Mutating a minibinder against thioredoxin

The target is thioredoxin: MTVRLLDFYADWCGPCKTQDPILDDLEGDYEDVEFVKVDVDEEQDVANQYQVRSLPTLIVENDDGIVDRFVGVTQRDDLESALSEAGA

The starting binder is: SSVKEMVKKLIEILDNPEMREKVKREIPSDPSDPGQGRFILKQLMLDIARENPDVDDYREIFKLLRRLARSFPGEIRKLIEAYIDILAELLQ

Predicted starting complex, target first:
Amino acid sequence: MTVRLLDFYADWCGPCKTQDPILDDLEGDYEDVEFVKVDVDEEQDVANQYQVRSLPTLIVENDDGIVDRFVGVTQRDDLESALSEAGA
Amino acid sequence: SSVKEMVKKLIEILDNPEMREKVKREIPSDPSDPGQGRFILKQLMLDIARENPDVDDYREIFKLLRRLARSFPGEIRKLIEAYIDILAELLQ
């Protein structure tokens, strides 16, 4: 089971800067999870495909699809719960 | 021409640095995150292109955009509507 965490962000997004260190810490403890950063100004169609309307948006998914979606700055505990549900 | 071509043109205008500066001047109060309104508007335009393939008129696109904008909270809605007003003016 491949588990991914998608981080939808933009350079103009202040709250995205708050989210970054939380994700950096998390990534260090989840070496089997693919952390993917999606710049919405460069990949507008990907953001639309996932129906992203506000930043930051974090999506946890696995081979079966989207497991959880979080809008706004999301704390580590919530992300860990979603990663566990996805099979990490 | 096609709705996808029209939406592509609108998005290119939105990404223009002069357009960003124009919006800042015309909404000088507190644009705490002006990129959010622009991002939302681009997403609504992409939704319109996907869901309304038969639209062939910028007026109909703006009508749909204004309808969709009503679902957003007041501050972000005002910013979206300002972008729409400026785009509509430029395309006259």

All structures and binding effects here are computed predictions, not measurements.

Q: Round 1 mutates the binder's Phe39 to Tyr. Claim: this variant binds better than the starting design. Agree or disagree?

A: Disagree; predicted binding is far worse. From the binder's third helix, Phe39 nestles against the target's Trp12, Val40, Ala47, Val52, Arg53 and Leu55. With Tyr, no reliable complex emerges, perhaps because this largely greasy pocket cannot accommodate the added hydroxyl.

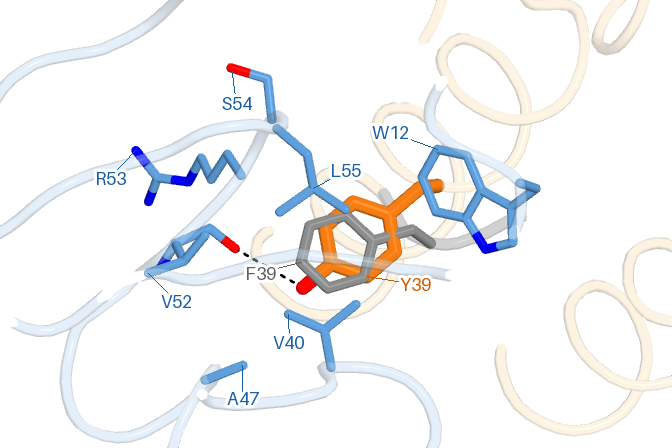
Phe39 to Tyr near the target's Trp12, Val40 and Val52, with the old side chain gray, the new one orange and target residues blue. Only one of the repeated predictions is pictured each time, with dashes for its possible hydrogen bonds; the text follows the consensus of the predictions, so the two can differ.

Q: Does mutating Gln36 to Met damage binding?

A: It doesn't; predicted binding improves. Gln36, on the same helix, hydrogen-bonds to the target's Ser54. Met instead packs against Trp12, Ser54 and Leu55, while the binder's Gln43 gains contact with the target's Ala47. Nonpolar packing seems worth more here than the hydrogen bond. This variant becomes the current lead.

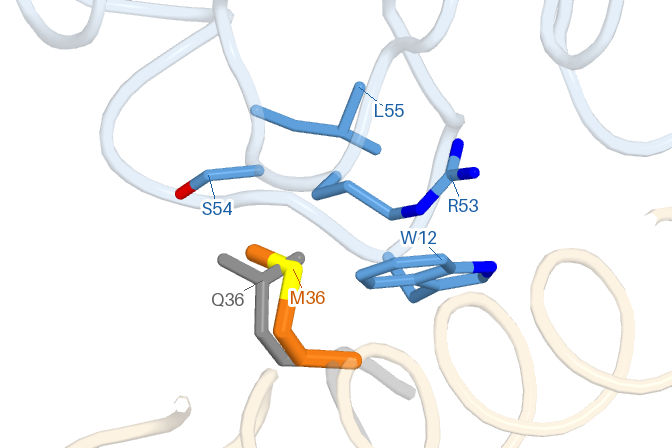
Gln36 to Met, with the target's Trp12, Ser54 and Leu55.

Q: What's the effect of Arg50 to Phe?

A: Negative, the prediction says. Arg50, farther along the helix, hydrogen-bonds to the target's Asn48. A Phe ring cannot replace that bond and finds no lasting contact, which likely explains the loss.

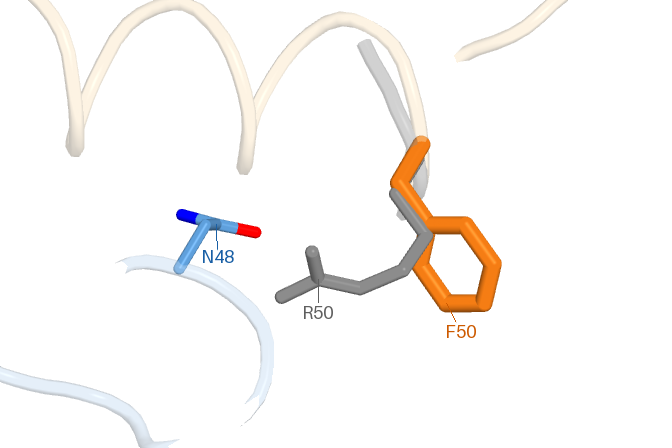
Arg50 to Phe, with the target's Asn48.

Q: Would Met36 to Leu make binding weaker than in the current lead, or stronger?

A: Probably neither; the two are predicted to be roughly equal. Leu keeps Met's contact with the target's Trp12 but not those with Ser54 and Leu55, suggesting that Trp12 is the partner that counts. Met stays.

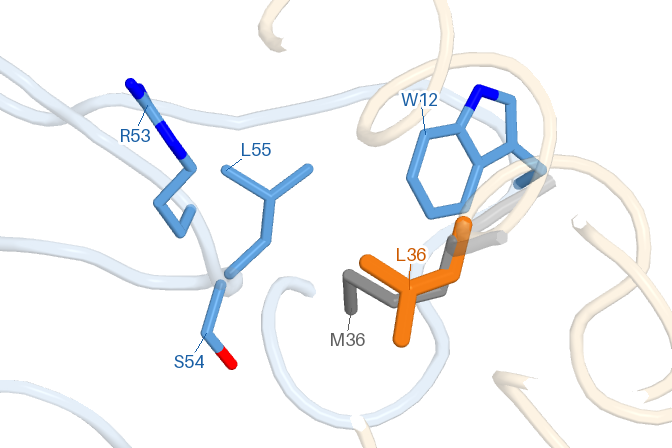
Met36 to Leu, with the target's Trp12, Ser54 and Leu55.

Q: Is the Phe39 to Leu variant a poorer binder than the current lead?

A: Yes, far poorer in the prediction, with no dependable bound arrangement. Leu is hydrophobic but smaller than Phe, and probably cannot fill the pocket between the target's Trp12 and Val52.

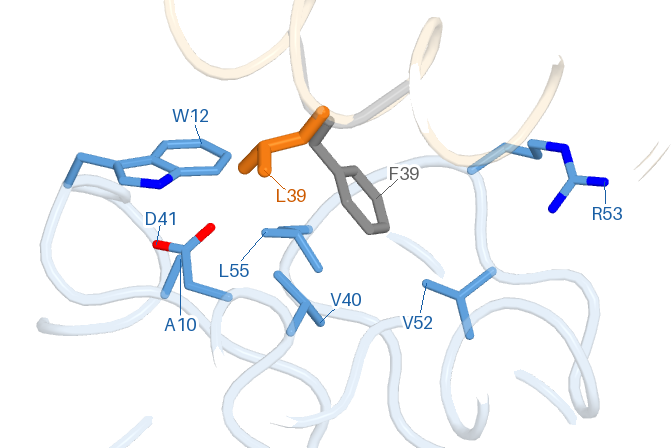
Phe39 to Leu, laid onto the earlier design's pose, with the target's Trp12, Val40 and Val52.

Q: Claim: the Met36 to Ile variant binds better than the current lead. Agree or disagree?

A: Disagree; predicted binding is about equal. Like Leu, Ile rests only on the target's Trp12. The position seems to care more about hydrophobicity than exact shape, and the lead keeps Met.

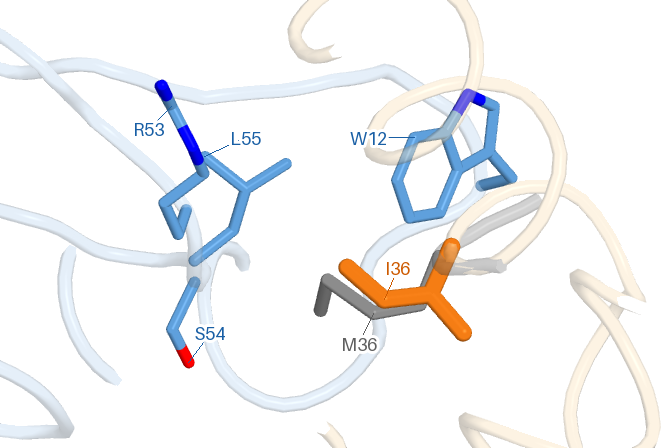
Met36 to Ile, with the target's Trp12, Ser54 and Leu55.

Q: Does Arg50 to Pro damage binding?

A: It does; predicted binding suffers badly, and the binder has no convincing placement. Pro cannot make Arg's hydrogen bond to the target's Asn48. It also tends to break helices, which may be why it costs more than Phe.

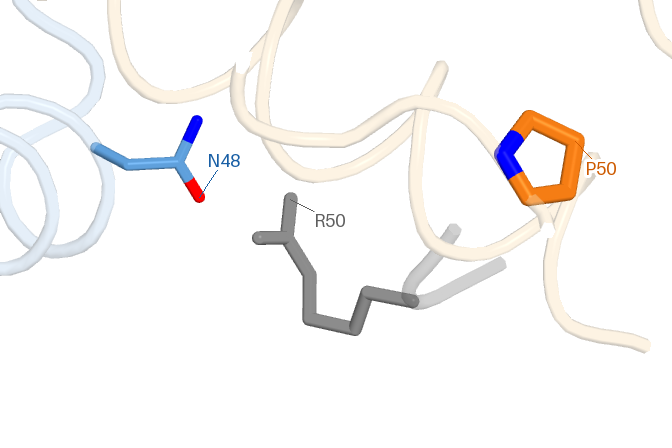
Arg50 to Pro, laid onto the earlier design's pose, with the target's Asn48.

Q: What's the effect of Phe39 to Ile?

A: Strongly negative, as modelled, and again the pose is uncertain. Branched Ile lacks the flat face that Phe presents to the target's Trp12 and its neighbours. Together with Tyr and Leu, this suggests a pocket that wants an entirely nonpolar aromatic ring.

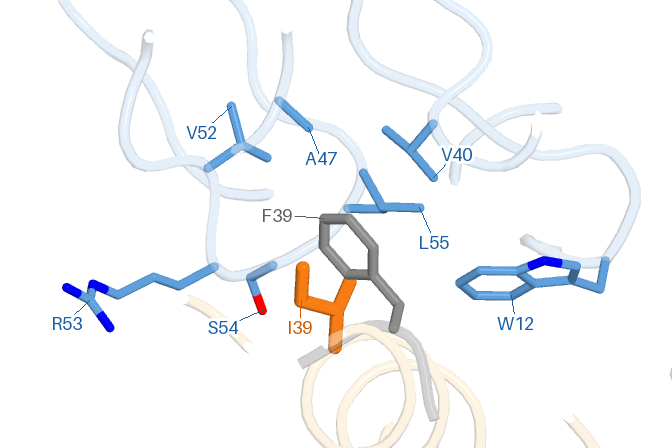
Phe39 to Ile, with the target's Trp12, Val40, Ala47 and Val52.

Q: Would Gln43 to Tyr weaken binding or strengthen it?

A: Weaken it greatly, the prediction says. Gln43, a helical turn beyond Phe39, hydrogen-bonds to the target's Gln44 backbone and to both the backbone and side chain of Asn48, while packing against Ala47, Asn48 and Arg53. Tyr yields no trustworthy pose; its bulky ring probably cannot fit this network.

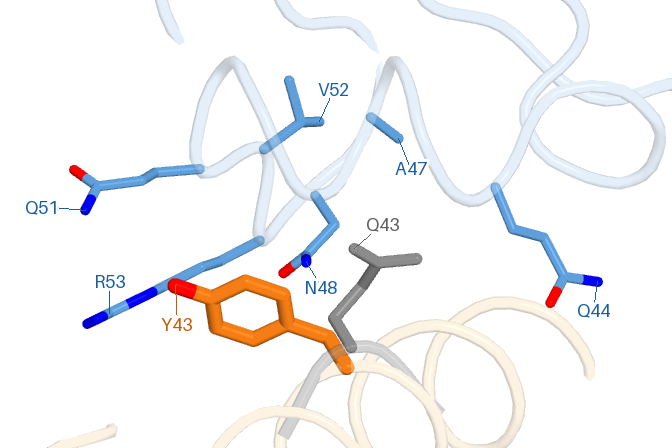
Gln43 to Tyr, with the target's Gln44, Ala47, Asn48 and Arg53.

Q: Is the Gln43 to His variant a poorer binder than the current lead?

A: Yes, it is expected to be much poorer, and it too lacks a credible pose. His can donate and accept hydrogen bonds, but its rigid ring presumably cannot meet the target's Gln44 and Asn48 as Gln's flexible amide does.

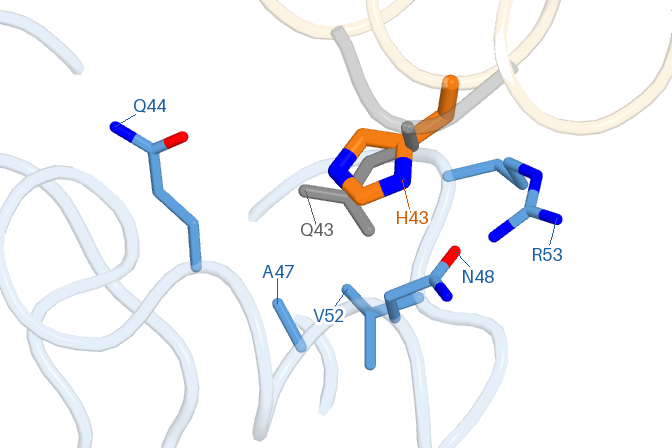
Gln43 to His, with the target's Gln44, Ala47 and Asn48.

Q: Claim: the Ile40 to Thr variant beats the current lead. Agree or disagree?

A: Disagree; it is predicted to bind worse. Ile40, next to Phe39 in the helix, only grazes the target's Arg53. Thr hydrogen-bonds to that residue's backbone, and Phe39 picks up the target's Ser54, but Gln43 loses Ala47. The new bond apparently does not repay the lost nonpolar bulk and shifted packing.

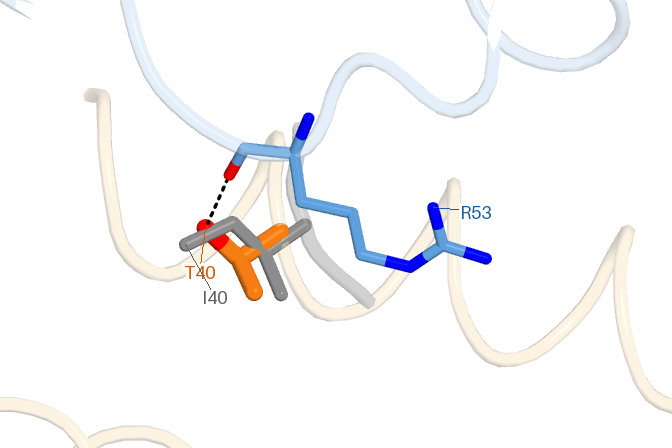
Ile40 to Thr, with the target's Arg53.

Q: Does Ser32 to Val damage binding?

A: It doesn't; computed binding improves, and Val32 joins the lead. Neither residue, in this binder loop, touches the target consistently, so the contacts don't explain the gain.

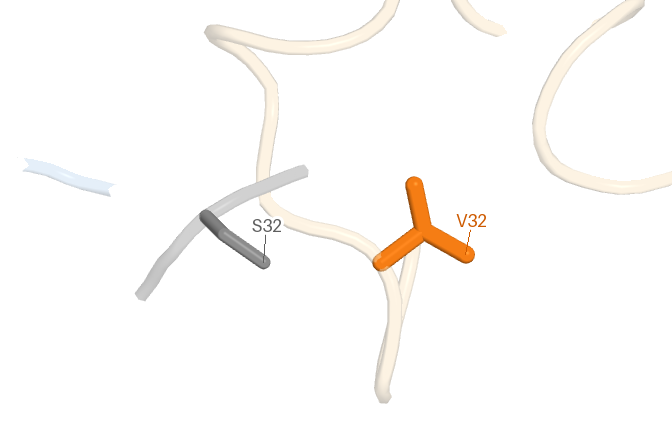
Ser32 to Val, with the old binder laid onto the new pose and no target residue close enough to draw.

Q: What's the effect of Ile40 to Leu?

A: Positive, by prediction. Where Ile brushes the target's Arg53, Leu packs against it, although Met36 and Phe39 both lose touch with the target's Leu55. Leu branches farther from the backbone, which may help it reach arginine's hydrocarbon stem. This is the new lead.

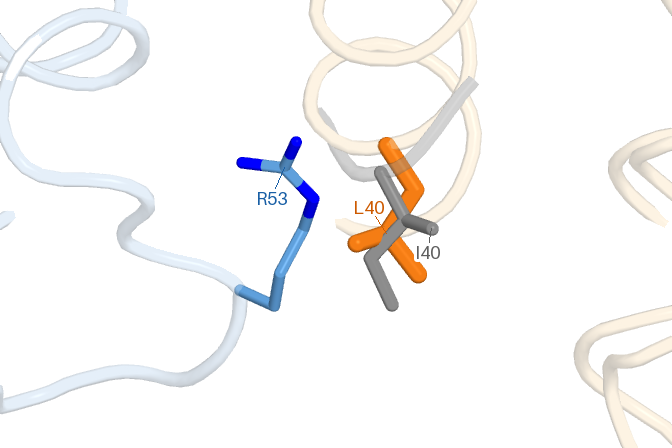
Ile40 to Leu, with the target's Arg53.

Q: Would Val32 to Glu make binding weaker or stronger?

A: Much weaker, according to the prediction. Val has no regular partner on the target, and Glu merely skims Trp12. A negative charge may be unwelcome in this loop, but the contacts offer no clear reason.

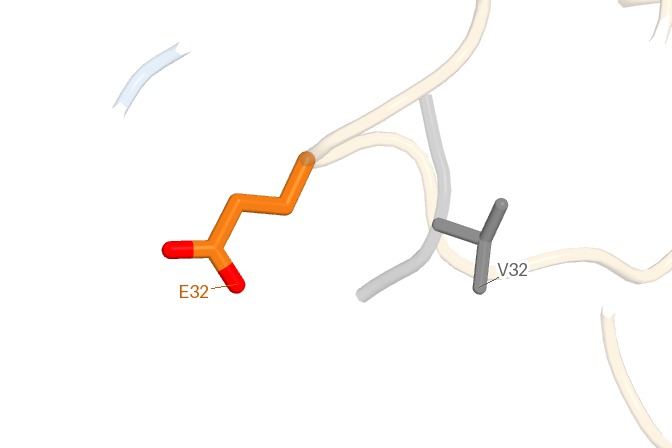
Val32 to Glu, with the old binder laid onto the new pose and no target residue near enough to show.

Q: Is the Ala49 to Glu variant a poorer binder than the current lead?

A: Yes, far poorer as modelled. Neither side chain at this helix position holds a target contact, yet the interface shifts. The target's Arg53 loses the binder's Gln43, gaining a salt bridge with Asp57 and packing with Ile61, while Met36 picks up the target's Ser54. The larger, charged residue may disturb how the helix sits.

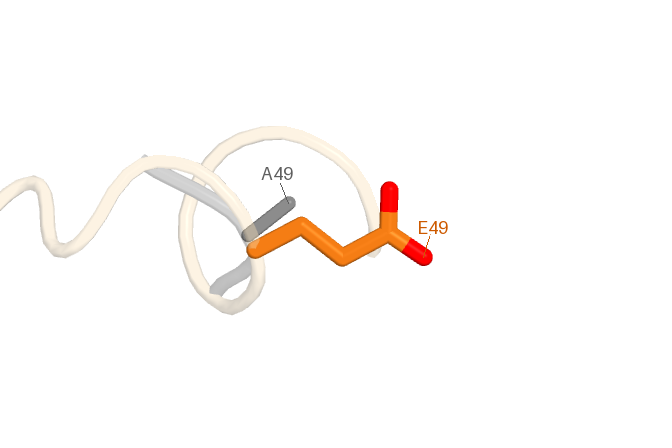
Ala49 to Glu, with no target residue close enough to draw.

Q: Claim: the Arg38 to Val variant improves on the current lead. Agree or disagree?

A: Disagree; predicted binding is far worse. Arg38 reaches from the helix to form a salt bridge with the target's Asp41. Short, neutral Val makes no stable contact. Met36 regains the target's Leu55, but that seems a poor substitute for the charge pair.

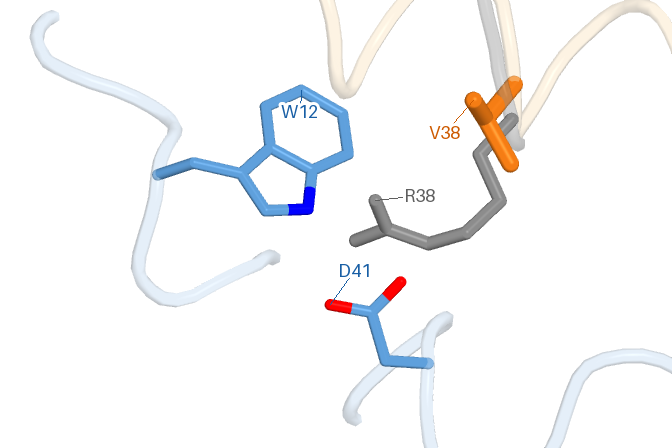
Arg38 to Val, with the target's Trp12 and Asp41.

Q: Does Leu40 to Tyr damage binding?

A: It does; predicted binding drops sharply. Tyr still packs on the target's Arg53 and adds a hydrogen bond to its backbone. However, Phe39 and Gln43 lose the target's Ala47, Gln43 loses Arg53, and the binder's Arg50 comes close to the like-charged Arg53. The ring probably pushes the helix out of position.

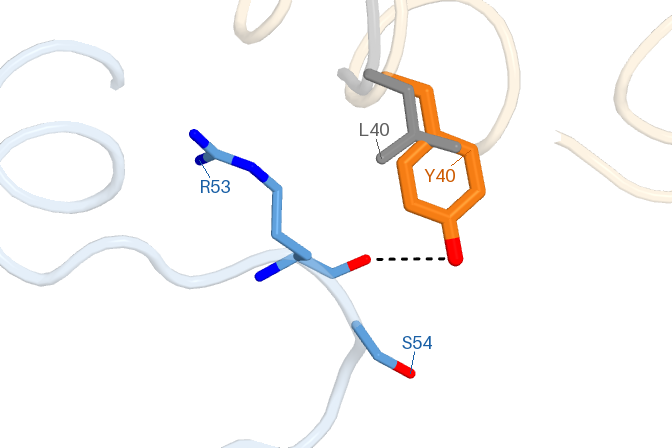
Leu40 to Tyr, with the target's Arg53 and Ser54.

Q: What's the effect of Leu40 to Phe?

A: Strongly negative in the prediction. Phe keeps Leu's contact with the target's Arg53, but Phe39 and Gln43 lose the same packing as with Tyr. That points to the ring's bulk, rather than Tyr's hydroxyl, as the problem.

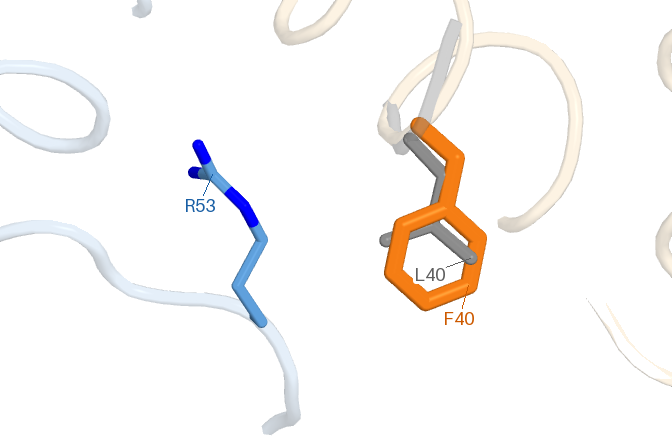
Leu40 to Phe, with the target's Arg53.

The best design carries Ser32 to Val, Gln36 to Met and Ile40 to Leu. It is predicted to bind far better than the start, with a confidently modelled interface.

Its sequence is: SSVKEMVKKLIEILDNPEMREKVKREIPSDPVDPGMGRFLLKQLMLDIARENPDVDDYREIFKLLRRLARSFPGEIRKLIEAYIDILAELLQ

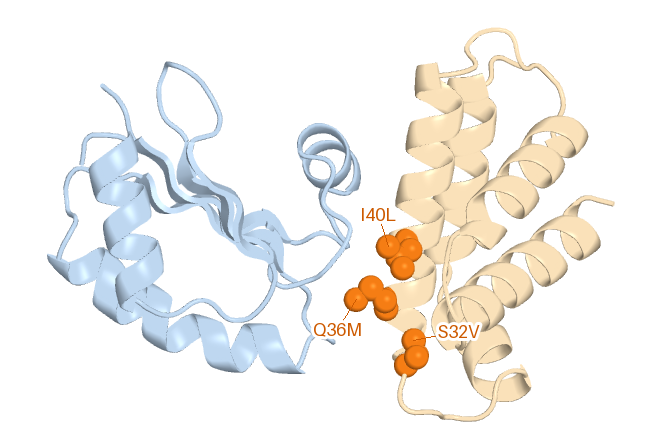
The final complex, with the target pale blue, the binder pale orange and the mutated side chains as orange spheres.

So what does thioredoxin want from a binder? The predictions favor a helix anchored by Phe39, in the pocket formed by the target's Trp12, Val40, Ala47, Val52 and Arg53, and by Gln43, hydrogen-bonded to the target's Gln44 and Asn48. Around them, they favor Arg38 opposite the target's Asp41, Arg50 bonding to Asn48, a hydrophobic Met, Leu or Ile at position 36 against Trp12, and Leu40 against Arg53. Val is preferred at binder position 32, for unclear reasons.

Other binder residues contribute contacts but go untested: Asp33 lies on the target's Trp12, Lys42 on Gln44, and Leu46 on Gln44 and Asn48, while Asp47 hydrogen-bonds to Asn48 and pairs with Arg53.

On the binder, the predictions argue against replacing either anchor or either of those arginines, especially with Pro at 50, and against an aromatic ring or Thr at 40 and Glu at 32 or 49. They favor new contacts that leave the packing of Phe39 and Gln43 on the target's Ala47 intact.